Side-chain changes in a minibinder against a Eubacteriales immunoglobulin

The starting design was a 66-residue helical minibinder that laid its third helix across the strands and a helical segment of the target, a Eubacteriales protein annotated as an immunoglobulin (possibly one domain of it). Nothing here was measured; all structures and effects were predicted.

Target sequence: MTLTKVEQETIVLFNEAEATASVYTHNAALQRILLELCQSHPAQASRTEDNRHGGLTFEIPKKWVKIAPPRALSEAQKKVLEDMNRRNQERRK

Starting design: SESLEELIERGMRLVAEGTPREAREVARKLNDAADRYAEEGDSERYRMAMRMAVKLQTAARRKARQ

Along binder helix 3, Ser43, Tyr46 and Arg47 gathered around target Glu7, and Arg51 formed a salt bridge with target Glu9. Binder Met50 and Val54 covered target Tyr24, Lys55 and Thr58 met target Leu13, and Arg61 and Arg65 paired with target Glu59. From helix 2, Asp35 hydrogen-bonded to target His53.

In the first step, N31L with R47L left the predicted hold on the target far tighter than that of the starting design. Asn31 in helix 2 had lacked a stable partner, whereas Leu31 rested against target Arg52, which also gained salt bridges to binder Asp32 and Asp35. Leu47 kept the arginine's contacts with target Glu7 and Glu9, though not Val6. Recruiting helix 2 may explain the gain, but the changes were not tested separately. Both entered the parent sequence.

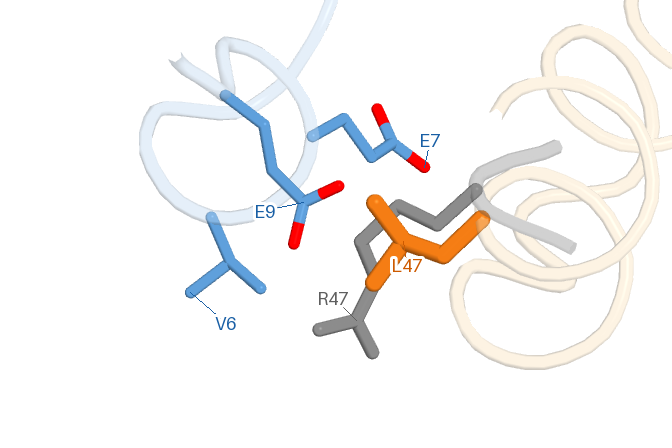
R47L beside target Val6, Glu7 and Glu9, with the old side chain gray, the new one orange and target residues blue. These views use one predicted model apiece and draw its polar contacts as dashes; the text counts only contacts that most of the models share.

R28A with Q57N was predicted to reduce affinity relative to the parent sequence. Binder Arg28 had only grazed target Arg52, yet in this variant Leu31, Asp32 and Asp35 all released that residue. The shorter Asn57 still met target Glu49 but lacked the glutamine's hydrogen bond to target Asn51.

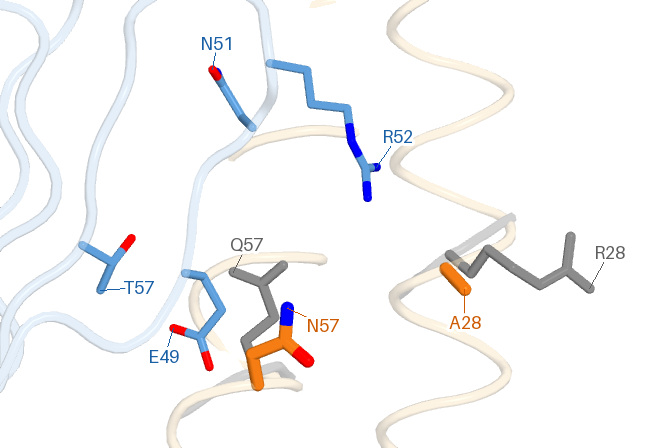
Q57N and R28A with target Glu49, Asn51, Arg52 and Thr57.

For the L47E and R65L variant, predicted binding deteriorated sharply, and no reliable bound arrangement emerged. Glu47 would put negative charge beside target Glu7 and Glu9, while Leu65 could not replace the salt bridge to target Glu59. Either could have contributed.

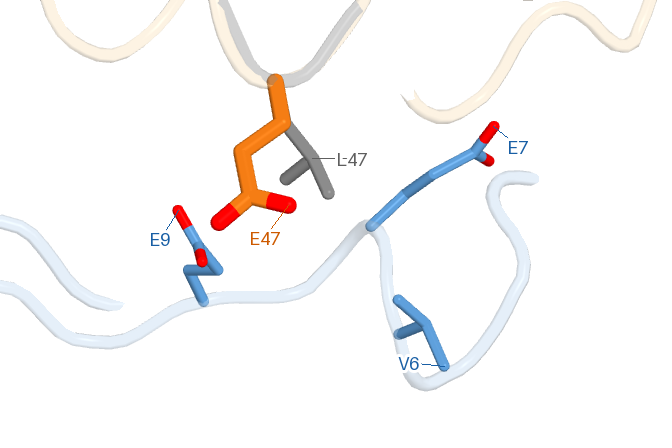
L47E laid onto the earlier design's pose, near target Val6, Glu7 and Glu9.

M50F with V54Q left the modelled hold far looser, with the binder's placement uncertain. Both original side chains had lain against target Tyr24, where a rigid ring and a polar amide together may have fitted poorly.

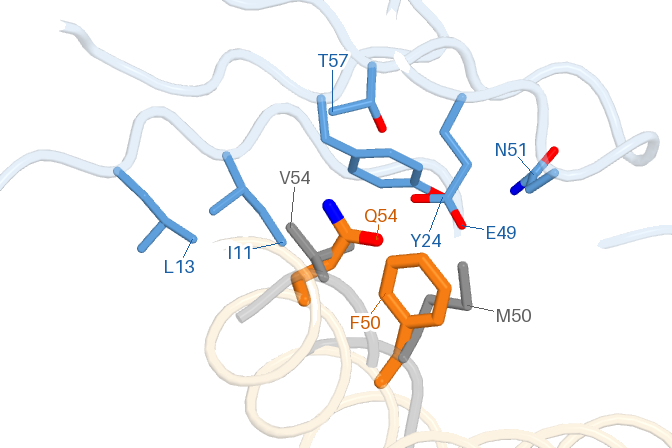
V54Q and M50F with target residues including Ile11, Tyr24 and Asn51.

L47A with V54F was predicted to lower affinity. Phe54 spread beyond target Tyr24 to Ile11, Leu13, Ser22, Val23 and Thr57, while Ala47 lost target Glu7 and scarcely reached Glu9. Either the broader contact failed to offset that loss, or the ring itself crowded the interface.

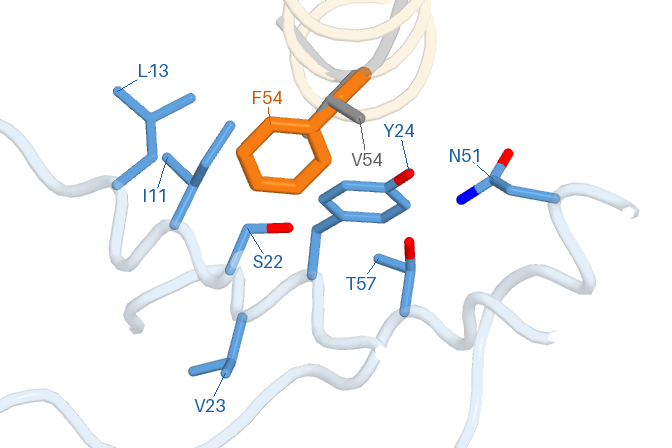
V54F among target residues including Ile11, Leu13, Ser22 and Tyr24.

With M50N and R61L, computed binding persisted about unchanged, and the parent sequence was kept. Asn50 replaced the methionine's packing with a hydrogen bond to target Tyr24. Leu61 stayed against target Thr48 but gave up the arginine's hydrogen bonds to target Ser22 and Thr48 and its salt bridge, by then with Glu49. New bonds, including one from the binder's Leu31 backbone to target Arg52, may have balanced the losses.

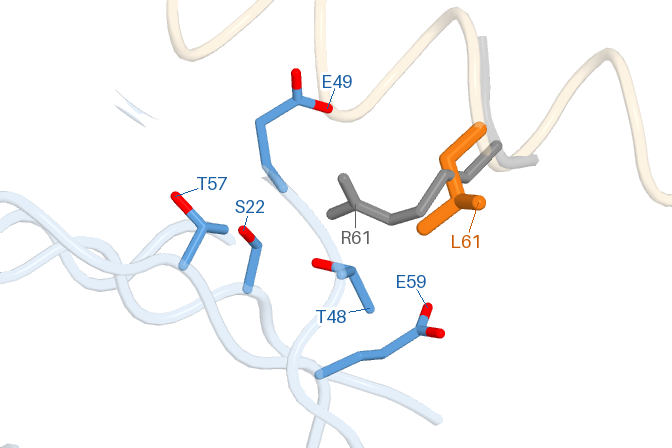
R61L with target Ser22, Thr48, Glu49, Thr57 and Glu59.

L31Q with R51K loosened the predicted hold. Gln31 lay against target Asn51 instead of Arg52, and binder Tyr46 replaced Gln57 as a hydrogen-bond partner of that asparagine. Lys51 preserved the salt bridge to target Glu9, which pointed tentatively to position 31.

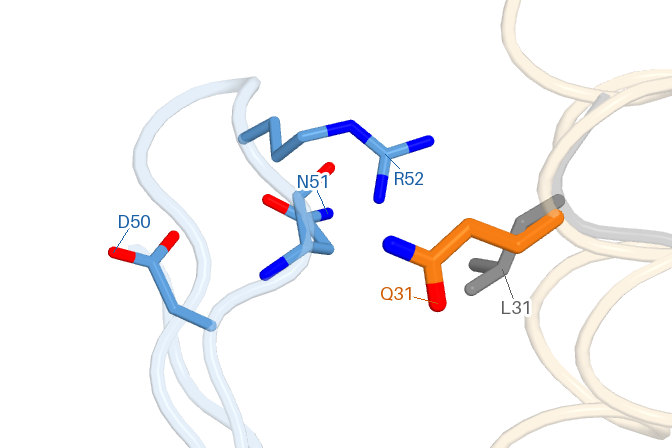
L31Q beside target Asp50, Asn51 and Arg52.

L31M with R65Q was expected to reduce affinity. Met31, although hydrophobic, also moved from target Arg52 to Asn51, and the neutral Gln65 only brushed target Glu59, where arginine had supplied a complementary charge.

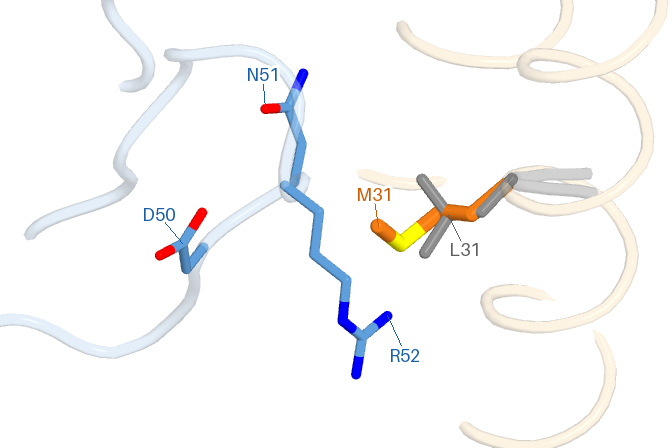
L31M beside target Asp50, Asn51 and Arg52.

For L31A with R51E, modelled binding deteriorated greatly, and the complex could not be placed with confidence. Alanine removed most of the side chain that had met target Arg52, and Glu51 presumably turned attraction to target Glu9 into repulsion.

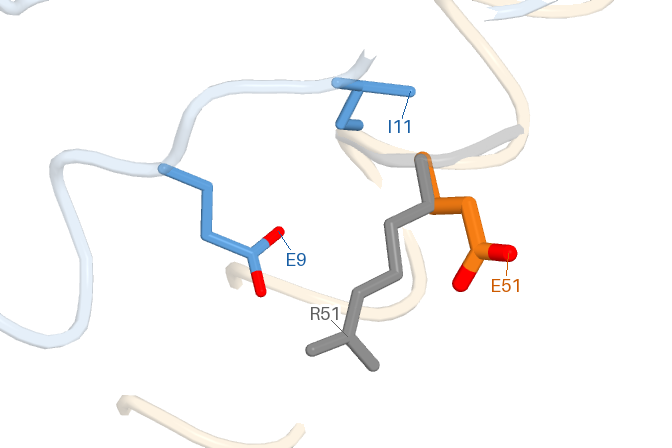
R51E laid onto the earlier design's pose, near target Glu9 and Ile11.

L31I with L47F left the computed hold much looser. Ile31 still met target Arg52, and Phe47 touched target Val6 as well as Glu7 and Glu9, so the contacts did not explain the loss.

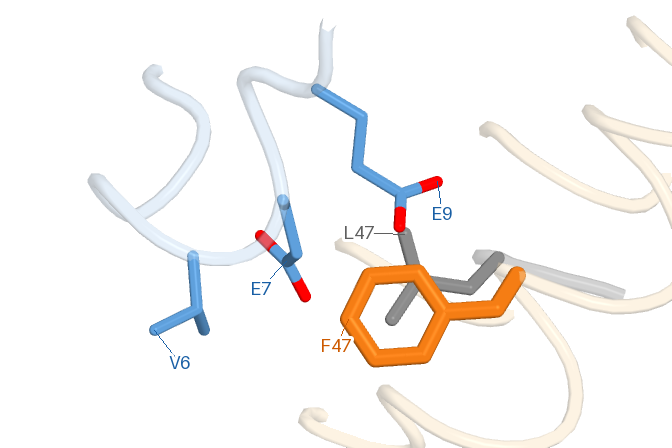
L47F beside target Val6, Glu7 and Glu9.

D32Y with K55R was predicted to weaken affinity. Tyr32 found no lasting partner in place of the salt bridge to target Arg52, and binder Leu31 lost that arginine too. Arg55 lay against target Leu13 as lysine had, making helix 2 the likelier source of the decline.

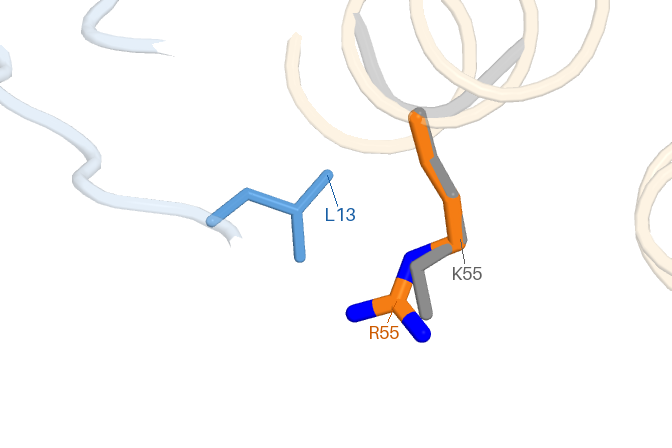
K55R beside target Leu13.

For T19S with A23L, predicted binding stayed about the same. Neither position, one in a binder loop and the other in helix 2, engaged the target steadily before or after. The changes were not carried forward.

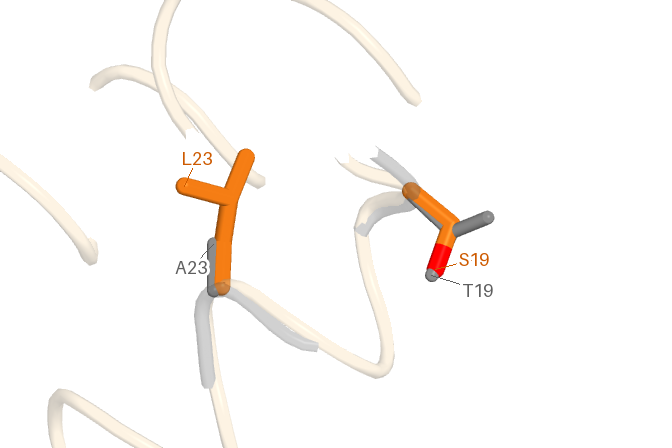
T19S and A23L, with no target residue near enough to draw.

D32E with K55E loosened the modelled hold. Glu32 kept the negative charge yet lost the salt bridge to target Arg52, suggesting that side-chain length mattered there. Glu55 still touched target Leu13, and a new pairing of binder Arg65 with target Glu18 evidently did not compensate.

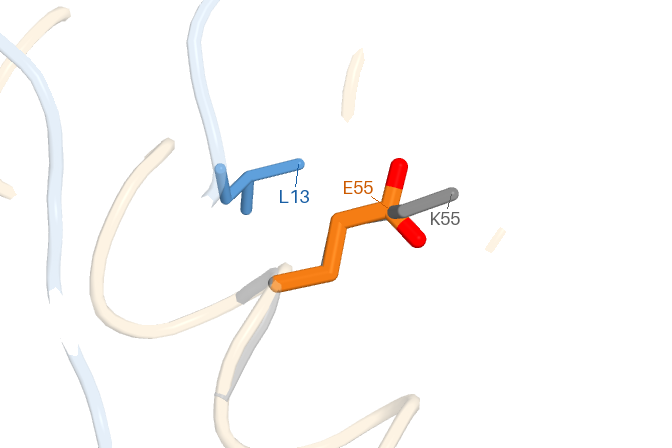
K55E beside target Leu13.

R24Q with L31T was predicted to reduce affinity greatly. Binder Gln24 lost the arginine's salt bridge to target Glu49, and the small, polar Thr31 made no consistent contact. Both binder aspartates also parted from target Arg52, suggesting that much of helix 2 had disengaged.

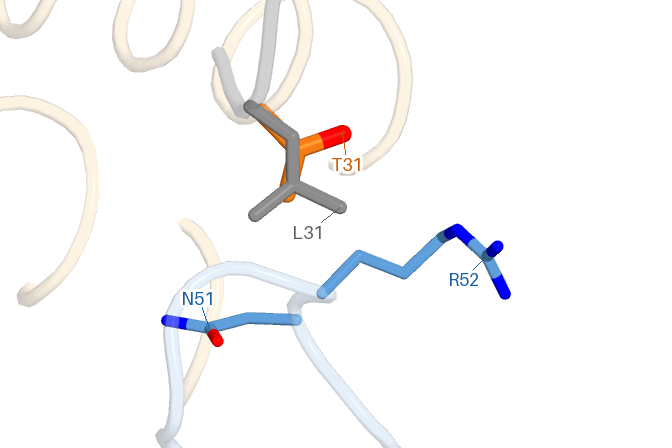
L31T beside target Asn51 and Arg52.

With L47F and R61E, computed binding deteriorated severely, leaving no dependable bound structure. Glu61 would face the acidic target Glu49 and Glu59, so repulsion was plausible, particularly as neutral leucine had been tolerated alongside M50N. However, Phe47 had already accompanied one large loss and may have shared responsibility.

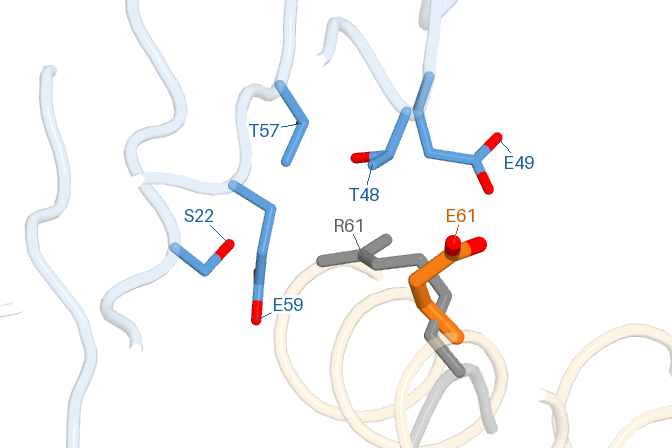
R61E with target Ser22, Thr48, Glu49, Thr57 and Glu59.

L31H with T58S left the predicted hold far looser. His31 shifted from target Arg52 to Asn51, and Ser58, lacking threonine's methyl group, only skimmed target Leu13 and Ser22 and lost the hydrogen bond to the latter. The salt bridges from binder Arg24 and Asp32 also disappeared, although Arg62 gained one with target Glu18.

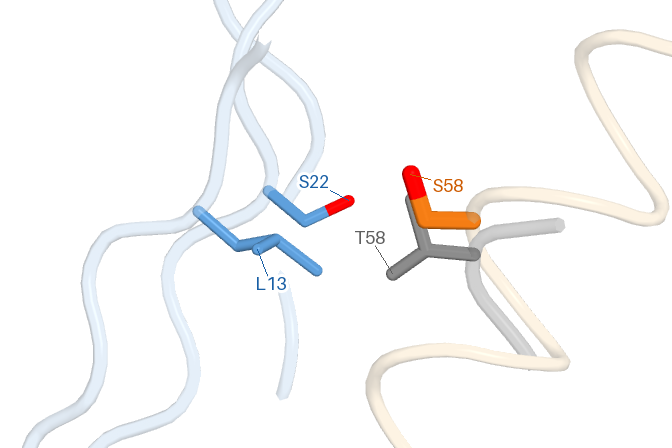
T58S beside target Leu13 and Ser22.

M12K with A53V was predicted to enhance affinity greatly over the parent sequence. Position 12 in binder helix 1 had no stable target contact in either form, and Val53 just reached target Asn51, which alanine had not. Elsewhere, binder Leu31 added target Asn51 while keeping Arg52, and Val54 added target Ile11. The direct contacts explained little, so the pair may have acted by adjusting how the helices sat together. Both changes were kept.

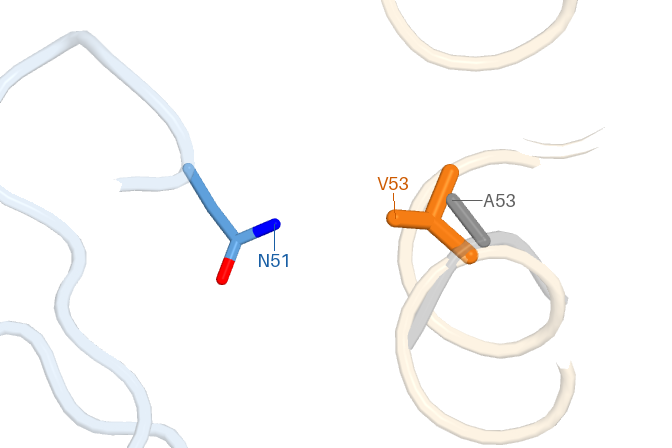
A53V beside target Asn51.

The best design overall carried M12K, N31L, R47L and A53V, and was predicted to bind far better than the starting design.

Final sequence: SESLEELIERGKRLVAEGTPREAREVARKLLDAADRYAEEGDSERYLMAMRMVVKLQTAARRKARQ

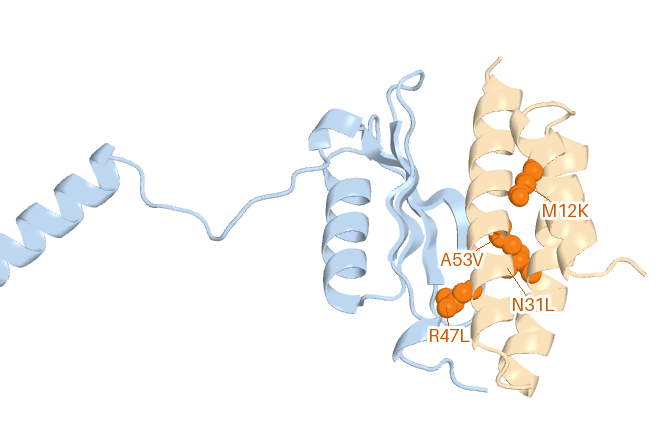
The whole final complex, with the target pale blue, the binder pale orange and side chains that differ from the start as orange spheres.

Because every step paired two changes, preferences at single positions remain inferences. The predictions favored a binder that engaged this target with two helices. On helix 2, that meant leucine at 31 and aspartates at 32 and 35 around target Arg52, with Arg24 facing target Glu49. On helix 3, it meant medium-sized side chains for packing: Leu47 by target Glu7 and Glu9, Val54 on target Ile11 and Tyr24, and Thr58 on target Leu13 and Ser22. Binder Arg51, Arg61 and Arg65 complemented target Glu9, Glu49 and Glu59, and Lys12 with Val53 was favored despite little direct contact. Met50 and Arg61 could be exchanged together for asparagine and leucine. The predictions disfavored variants with acidic residues at binder positions 47, 51 or 61, phenylalanine at 47, 50 or 54, or any tested replacement of Leu31 or Asp32, however conservative.